Nanobody substitutions against a DUF982 protein

This site on a DUF982 domain-containing protein from the Rhizobium/Agrobacterium group poses a mixed chemical problem. Its helices display charged and polar side chains beside a hydrophobic loop, so a binder must cover nonpolar surface while leaving polar groups satisfied. The structures are computed rather than measured, and every statement about binding is a prediction drawn from a modeled interface.

Target sequence: MPLNDVPWTLPVRIRLQCGLERTFTGAYDALDFLENEWPLRHGKRHERAVKTCRGVLNGIIPSTVAREAFVAACLEAGMPSVLAPWKGKPKTHPARPARLVAH

Starting nanobody: QVQLVESGGRLVQTGGSLRLSCAASGDTSSTDFMGWFRQAPGKEREFVAAIDTDDDATYYADSVAGRFTISRDNAKNTVALQMNSLKPEDTAIYYCAAVSVFSATSAEFYWGQGTQVTVSS

Numbering runs sequentially along each chain, not by an antibody scheme, and residues belong to the binder unless marked as the target's.

Trial 1 makes T58L, Y59F and A104L. In CDR2, T58 has no steady contact, while Y59 hydrogen-bonds to target R48 and rests on target I61 and V65. In CDR3, A104 touches target Y28 and bonds through its backbone to target N58. Predicted affinity is far lower, and no reliable pose emerges. The lost hydroxyl or crowding by leucine could be responsible.

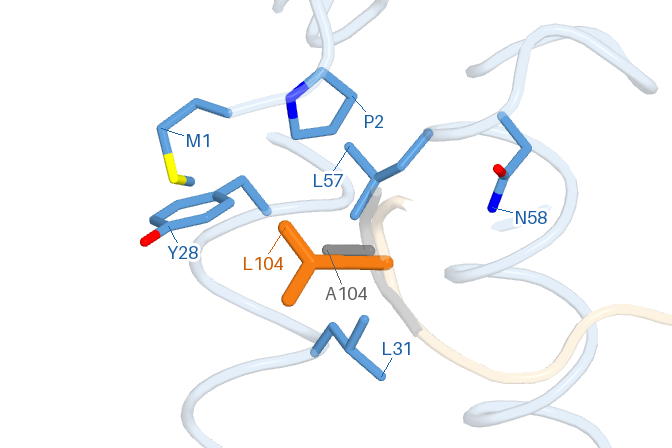
A104L near target Y28, L31 and N58, with the old side chain gray, the new one orange and target residues blue. The close-ups each come from a single predicted structure, whose polar contacts are dashed; the text counts only contacts that most of the models share.

Trial 2 combines D52N, A107V and F109L. D52 in CDR2 forms a salt bridge with target K51, while A107 and F109 in CDR3 lie against target N58 and I60, respectively. The set is predicted to weaken binding. V107 adds contact with target I60, but L109 only grazes it and N52 loses the bridge, losses that may outweigh the gains.

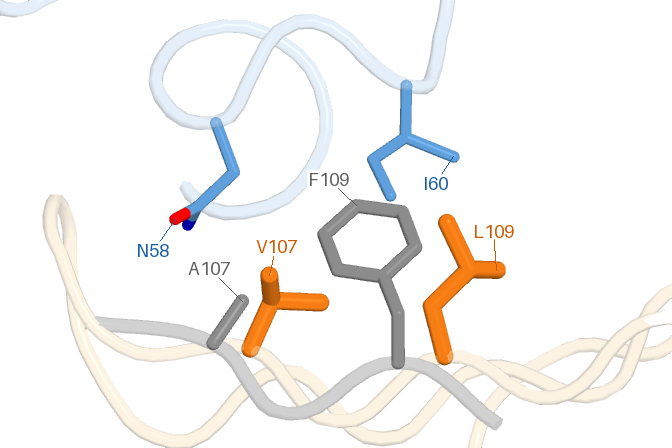
A107V and F109L beside target N58 and I60.

Trial 3 makes F33R, D55E and F102A. F33 in CDR1 sits against target K51, T52 and I61, while D55 and F102 make only glancing contacts. Predicted affinity falls sharply, with no dependable pose. An arginine between a lysine and a hydrophobic patch is a plausible cause.

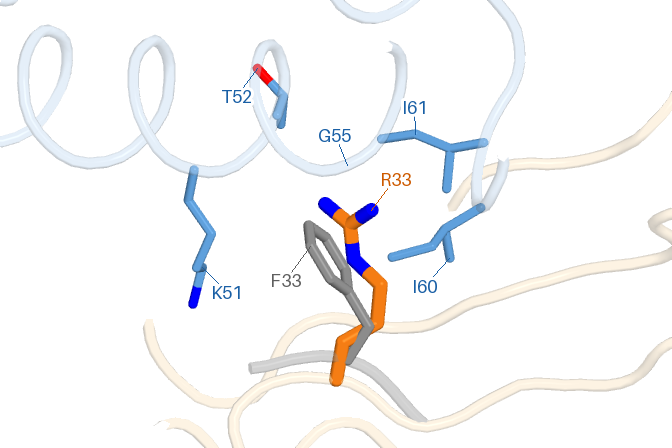
F33R overlaid on the earlier pose, near target K51, T52 and I61.

Trial 4 changes CDR3 with F102M, S103L and A104I. F102 grazes target R54, and the backbones of S103 and A104 bond to target N58. Binding is predicted to be much weaker, and the placement is uncertain. Bulkier side chains may disturb this turn.

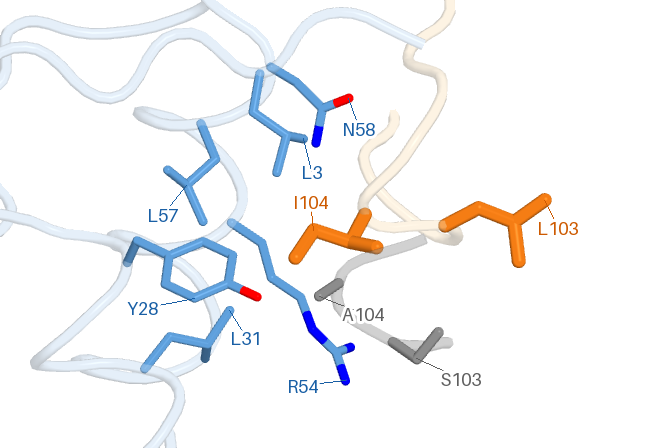
A104I and S103L near target Y28, R54 and N58.

Trial 5 makes F102Y alone, adding a hydroxyl to the ring that brushes target R54. Predicted affinity is essentially unchanged. Tyrosine stays just as peripheral, which probably explains the tolerance.

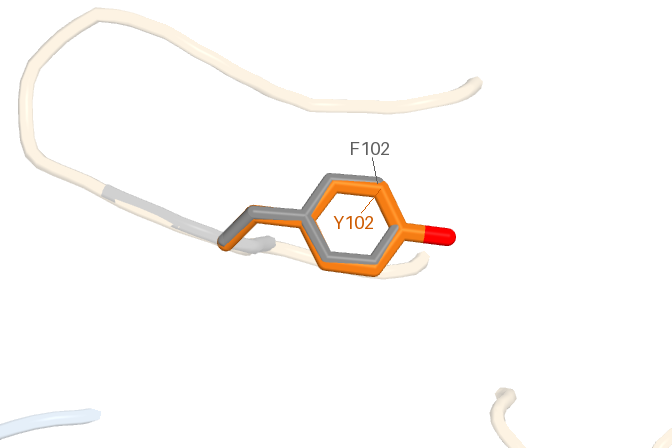
F102Y, with no target residue close enough to draw.

Trial 6 makes F109R, replacing a ring that lies on target I60. The substitution is predicted to strengthen binding and is carried forward. R109 reaches target M1 and hydrogen-bonds to the backbone of target N58, a bond phenylalanine cannot supply and a likely source of the gain. The pose shifts, and S103, A104 and S106 give up their backbone bonds to target N58.

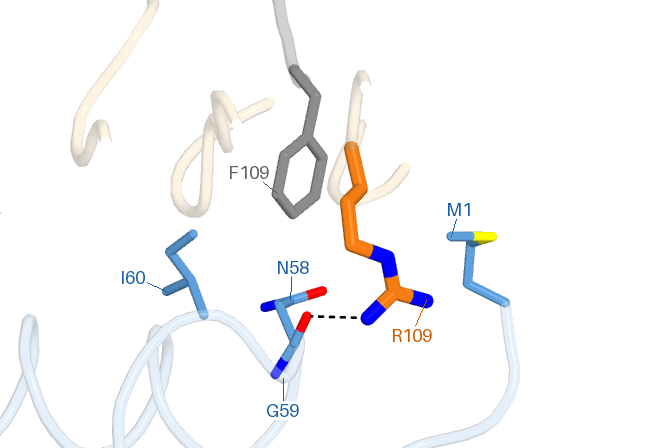
F109R among target M1, N58, G59 and I60.

Trial 7 adds V101F, A104S and S106R. V101 contacts target R54 and N58, while the other two now lack steady partners. Predicted affinity is far below that of the best design so far. F101 spreads over target K51, R54, G55 and N58, S104 bonds to target E35 and R54, and R106 grazes target N58. F102 loses some packing, but the contacts do not clearly explain the drop.

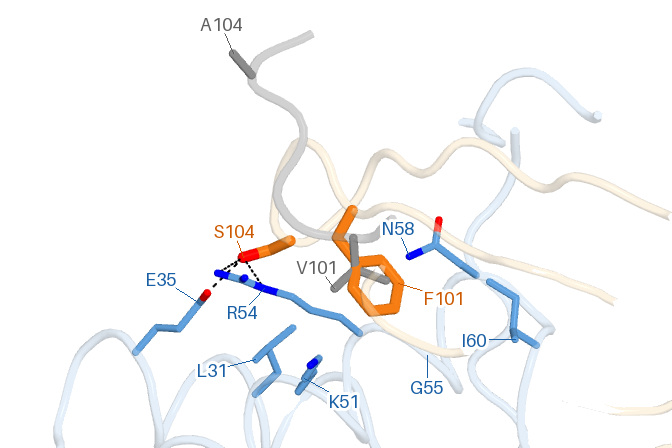
V101F and A104S near target E35, K51 and R54, with the old binder overlaid on the new pose.

Trial 8 makes D32Y, D55S and F102W. D32 in CDR1 touches target K51 and bonds to it through the backbone, D55 in CDR2 pairs with target R48, and F102 covers target V50, K51 and R54. The set is predicted to weaken binding greatly and gives no settled pose. Removing two acids beside a basic surface may be the cost.

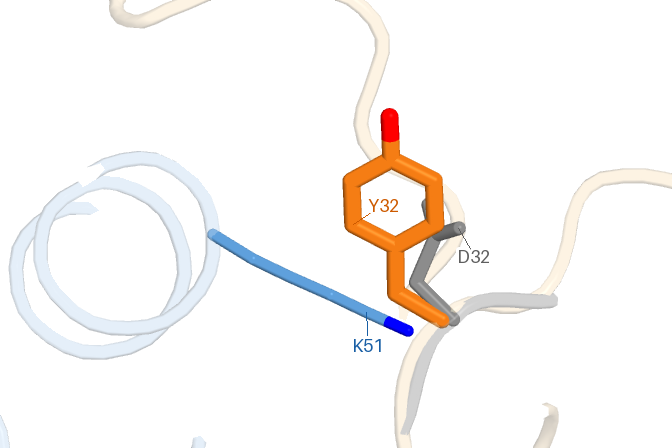
D32Y overlaid on the earlier pose, beside target K51.

Trial 9 combines D32Q, D55W and A57S, replacing the same acids and an alanine that skims target R48. Predicted affinity again drops steeply. No pose is reliable, but lost charge pairing would fit here too.

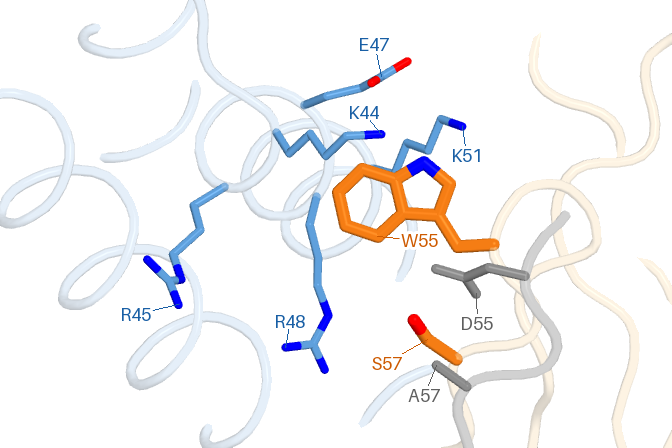
D55W and A57S near target K44, R48 and K51.

Trial 10 makes S29F, V101F and A104S. Of the old residues, only V101 has steady contacts, with target R54 and N58. Predicted affinity is higher, and all three substitutions are kept. F101 covers target K51, R54, G55 and N58, S104 bonds to target E35, and F29 in CDR1 has no steady partner. Broader packing and the new bond may help, although both also appear in trial 7.

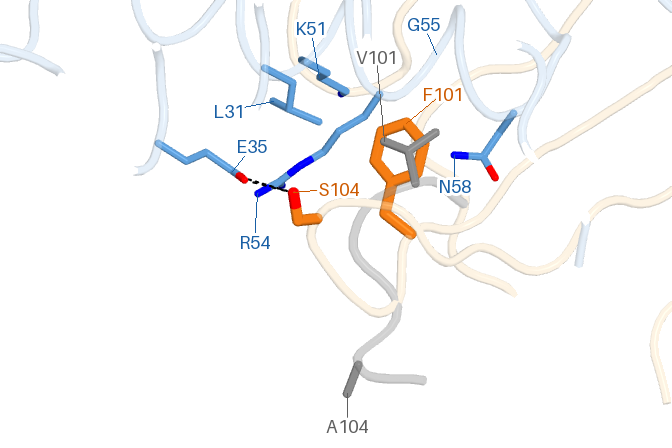
V101F and A104S near target E35, R54 and G55, with the old binder overlaid on the new pose.

Trial 11 introduces D32W, S103T and T105M. D32 holds target K51, S103 brushes target R54, and T105 rests on target L3 and Y28. Binding is predicted to weaken severely, with no clear pose. The larger side chains may not fit.

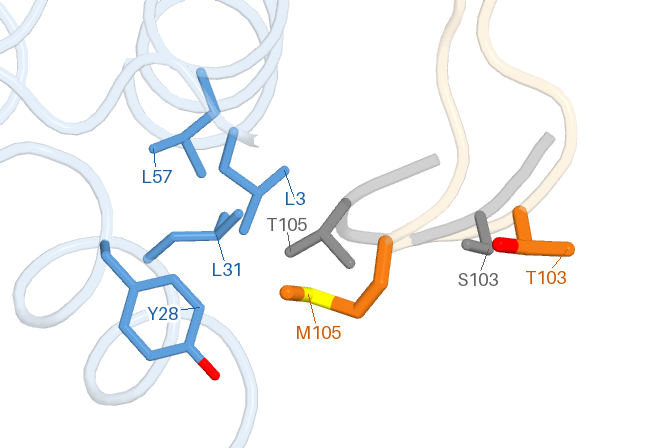
T105M and S103T overlaid on the earlier pose, near target L3 and Y28.

Trial 12 makes D32N, D55N and S106A. The acids meet target K51 and R48, and S106 grazes target N58. Predicted affinity is lower. N32 keeps its backbone bond, but N55 loses the salt bridge and A106 has no steady contact. Since asparagine nearly matches aspartate in shape, charge is the likely difference.

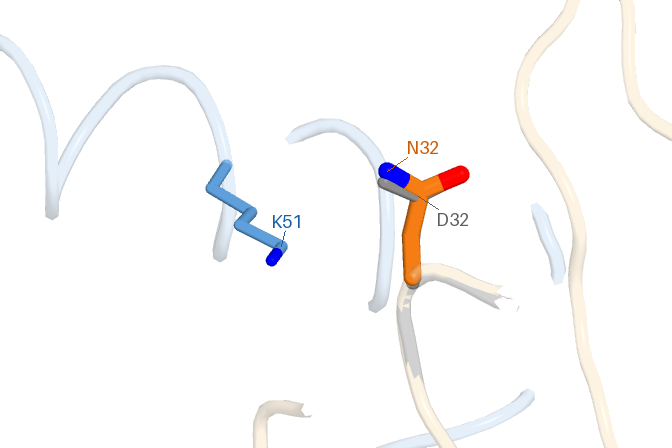
D32N beside target K51.

Trial 13 makes S106R alone, where serine lightly touches target N58. Predicted affinity holds level, and serine stays. R106 only skims target R54. This variant differs from that of trial 7 solely by S29F, so F29 appears to help in a way its contacts do not explain.

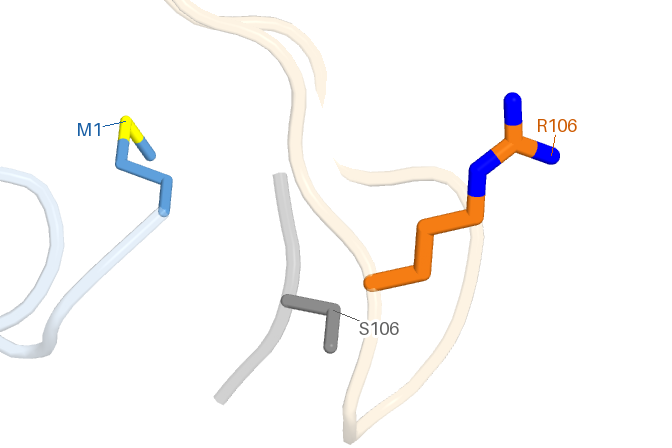
S106R near target M1.

Trial 14 combines F33E, D54W and S104V. F33 covers target K51, G55, I60 and I61, D54 pairs with target K51, and S104 bonds to target E35. Predicted binding is far weaker, without a trustworthy pose. Each substitution removes the chemistry behind a contact, so any could contribute.

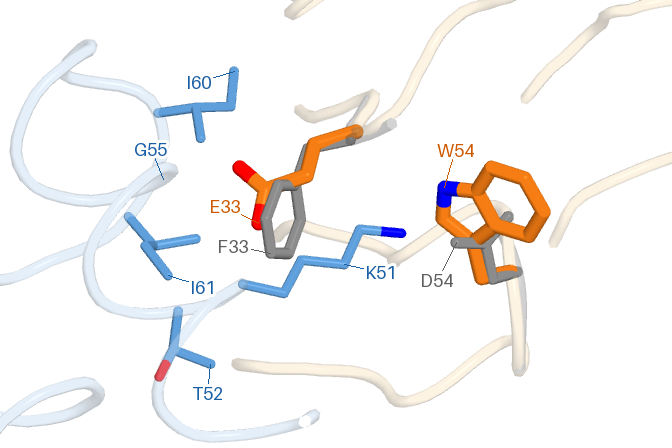
F33E and D54W overlaid on the earlier pose, near target K51, I60 and I61.

Trial 15 makes T31A, F102Y and S106R. T31 and F102 have no steady contacts, and S106 brushes target N58. Together they are predicted to strengthen binding, and all are carried forward. R106 now lies on target L3 and bonds to the backbone of target M1, while T105 gains target L57. Because S106R alone is neutral, A31 or Y102 may help position the loop, though neither has a steady contact.

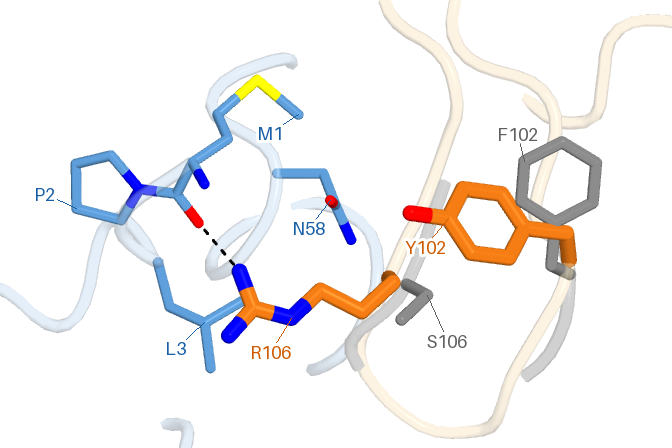
S106R and F102Y with target M1, L3 and N58.

Trial 16 makes A97I, S104T and R106K. A97 grazes target I60, S104 bonds to target E35 and R54, and R106 holds target M1 and L3. Predicted affinity is much lower. I97 gains packing and T104 still bonds to target E35, but K106 disengages and T105 loses target L57 and N58. The loop's looser grip is a likely cause.

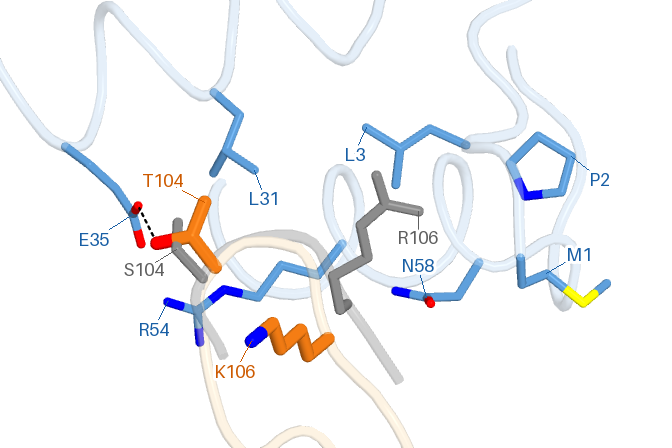
S104T and R106K near target M1, L3, E35 and R54.

Trial 17 introduces Y59E, S104N and R109K. Y59 rests on target V65, S104 bonds to target E35 and R54, and R109 bonds to target N58. The set is predicted to weaken binding sharply. The replacements keep those partners, and E59 even pairs with target R48, but F33, F47 and F101 each lose some packing, which may matter more.

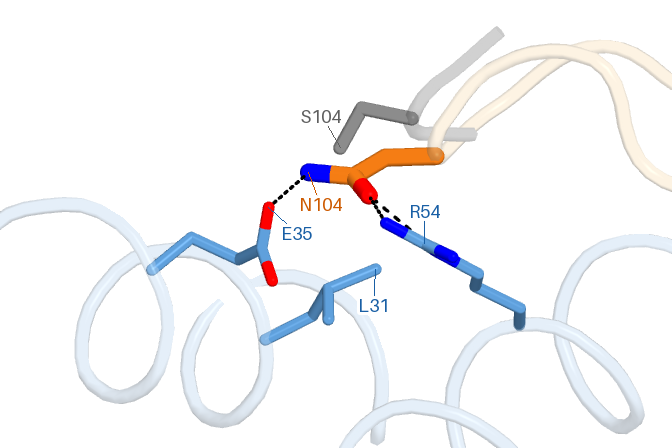
S104N among target L31, E35 and R54.

Trial 18 makes Y59N alone, removing the ring over target V65. Predicted affinity decreases. N59 still touches that valine, but the pose shifts and F33, F47 and F101 lose contacts, suggesting that tyrosine helps seat the binder.

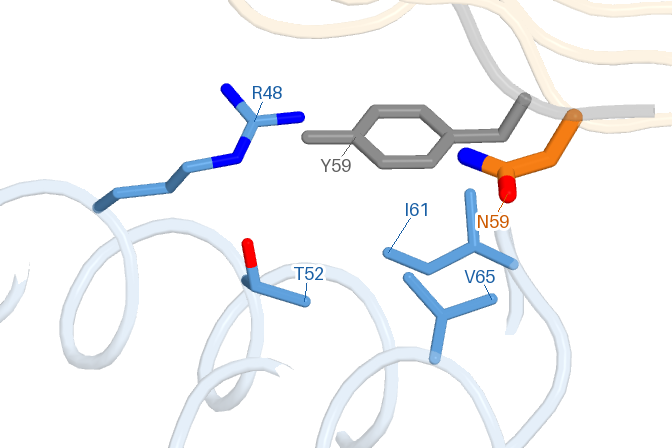
Y59N near target R48, I61 and V65.

Trial 19 makes V99I, R106T and R109Y. V99 lies on target I60, and the arginines bond to the backbone at target M1 and N58. Predicted affinity is far lower. I99 keeps its contact, but T106 and Y109 only skim the surface, and the shifted pose costs F33 packing. Losing both arginine bonds probably contributes.

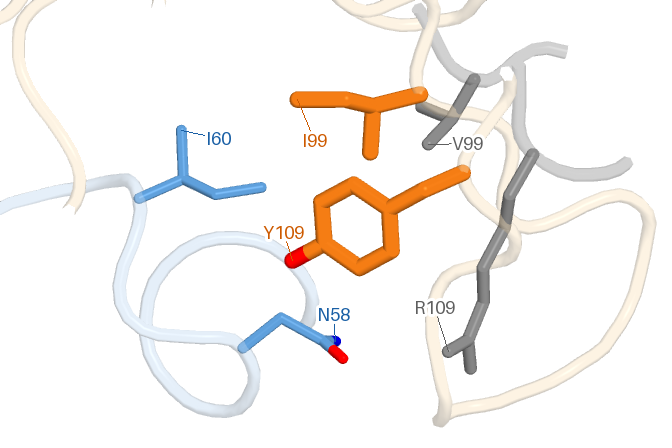
R109Y and V99I near target N58 and I60, with the old binder overlaid on the new pose.

The overall best is the trial 15 design, with far higher predicted affinity than the start and a confidently modeled interface. It carries S29F, T31A, V101F, F102Y, A104S, S106R and F109R.

Final sequence: QVQLVESGGRLVQTGGSLRLSCAASGDTFSADFMGWFRQAPGKEREFVAAIDTDDDATYYADSVAGRFTISRDNAKNTVALQMNSLKPEDTAIYYCAAVSFYSSTRAERYWGQGTQVTVSS

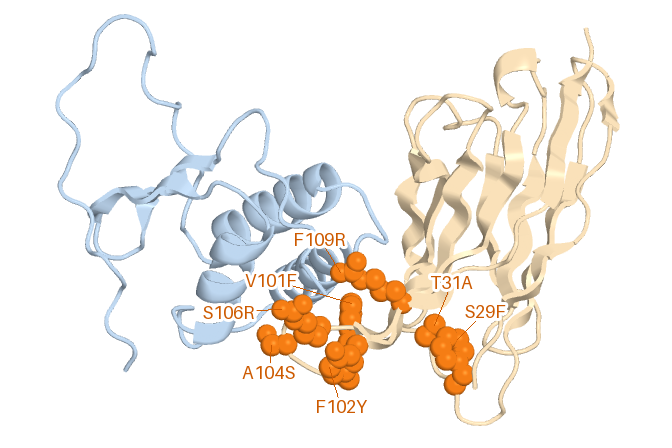
The final complex, with the target pale blue, the binder pale orange and side chains that differ from the start as orange spheres.

The predictions favor a hydrophobic center with polar anchors on either side. F33, V99 and framework residues F37 and F47 cover the target loop from I60 to P62, Y59 rests on target V65, and F101 lies along the target helix from K51 to G55. Aspartates at 52, 54 and 55 suit target K51 and R48. In CDR3, the favored arrangement has a small hydroxyl side chain at 104 facing target E35, T105 and A107 bonding through their backbones to target N58, and arginines at 106 and 109 reaching the target backbone. F29 and the A31 and Y102 pair appear worth keeping despite having no steady contacts.

The predictions disfavor neutralizing the acids, putting a charge at 33, removing the ring at 59, enlarging residues 103 to 105 or replacing the arginines. Most of these warnings come from combined substitutions, so the share of each position remains uncertain.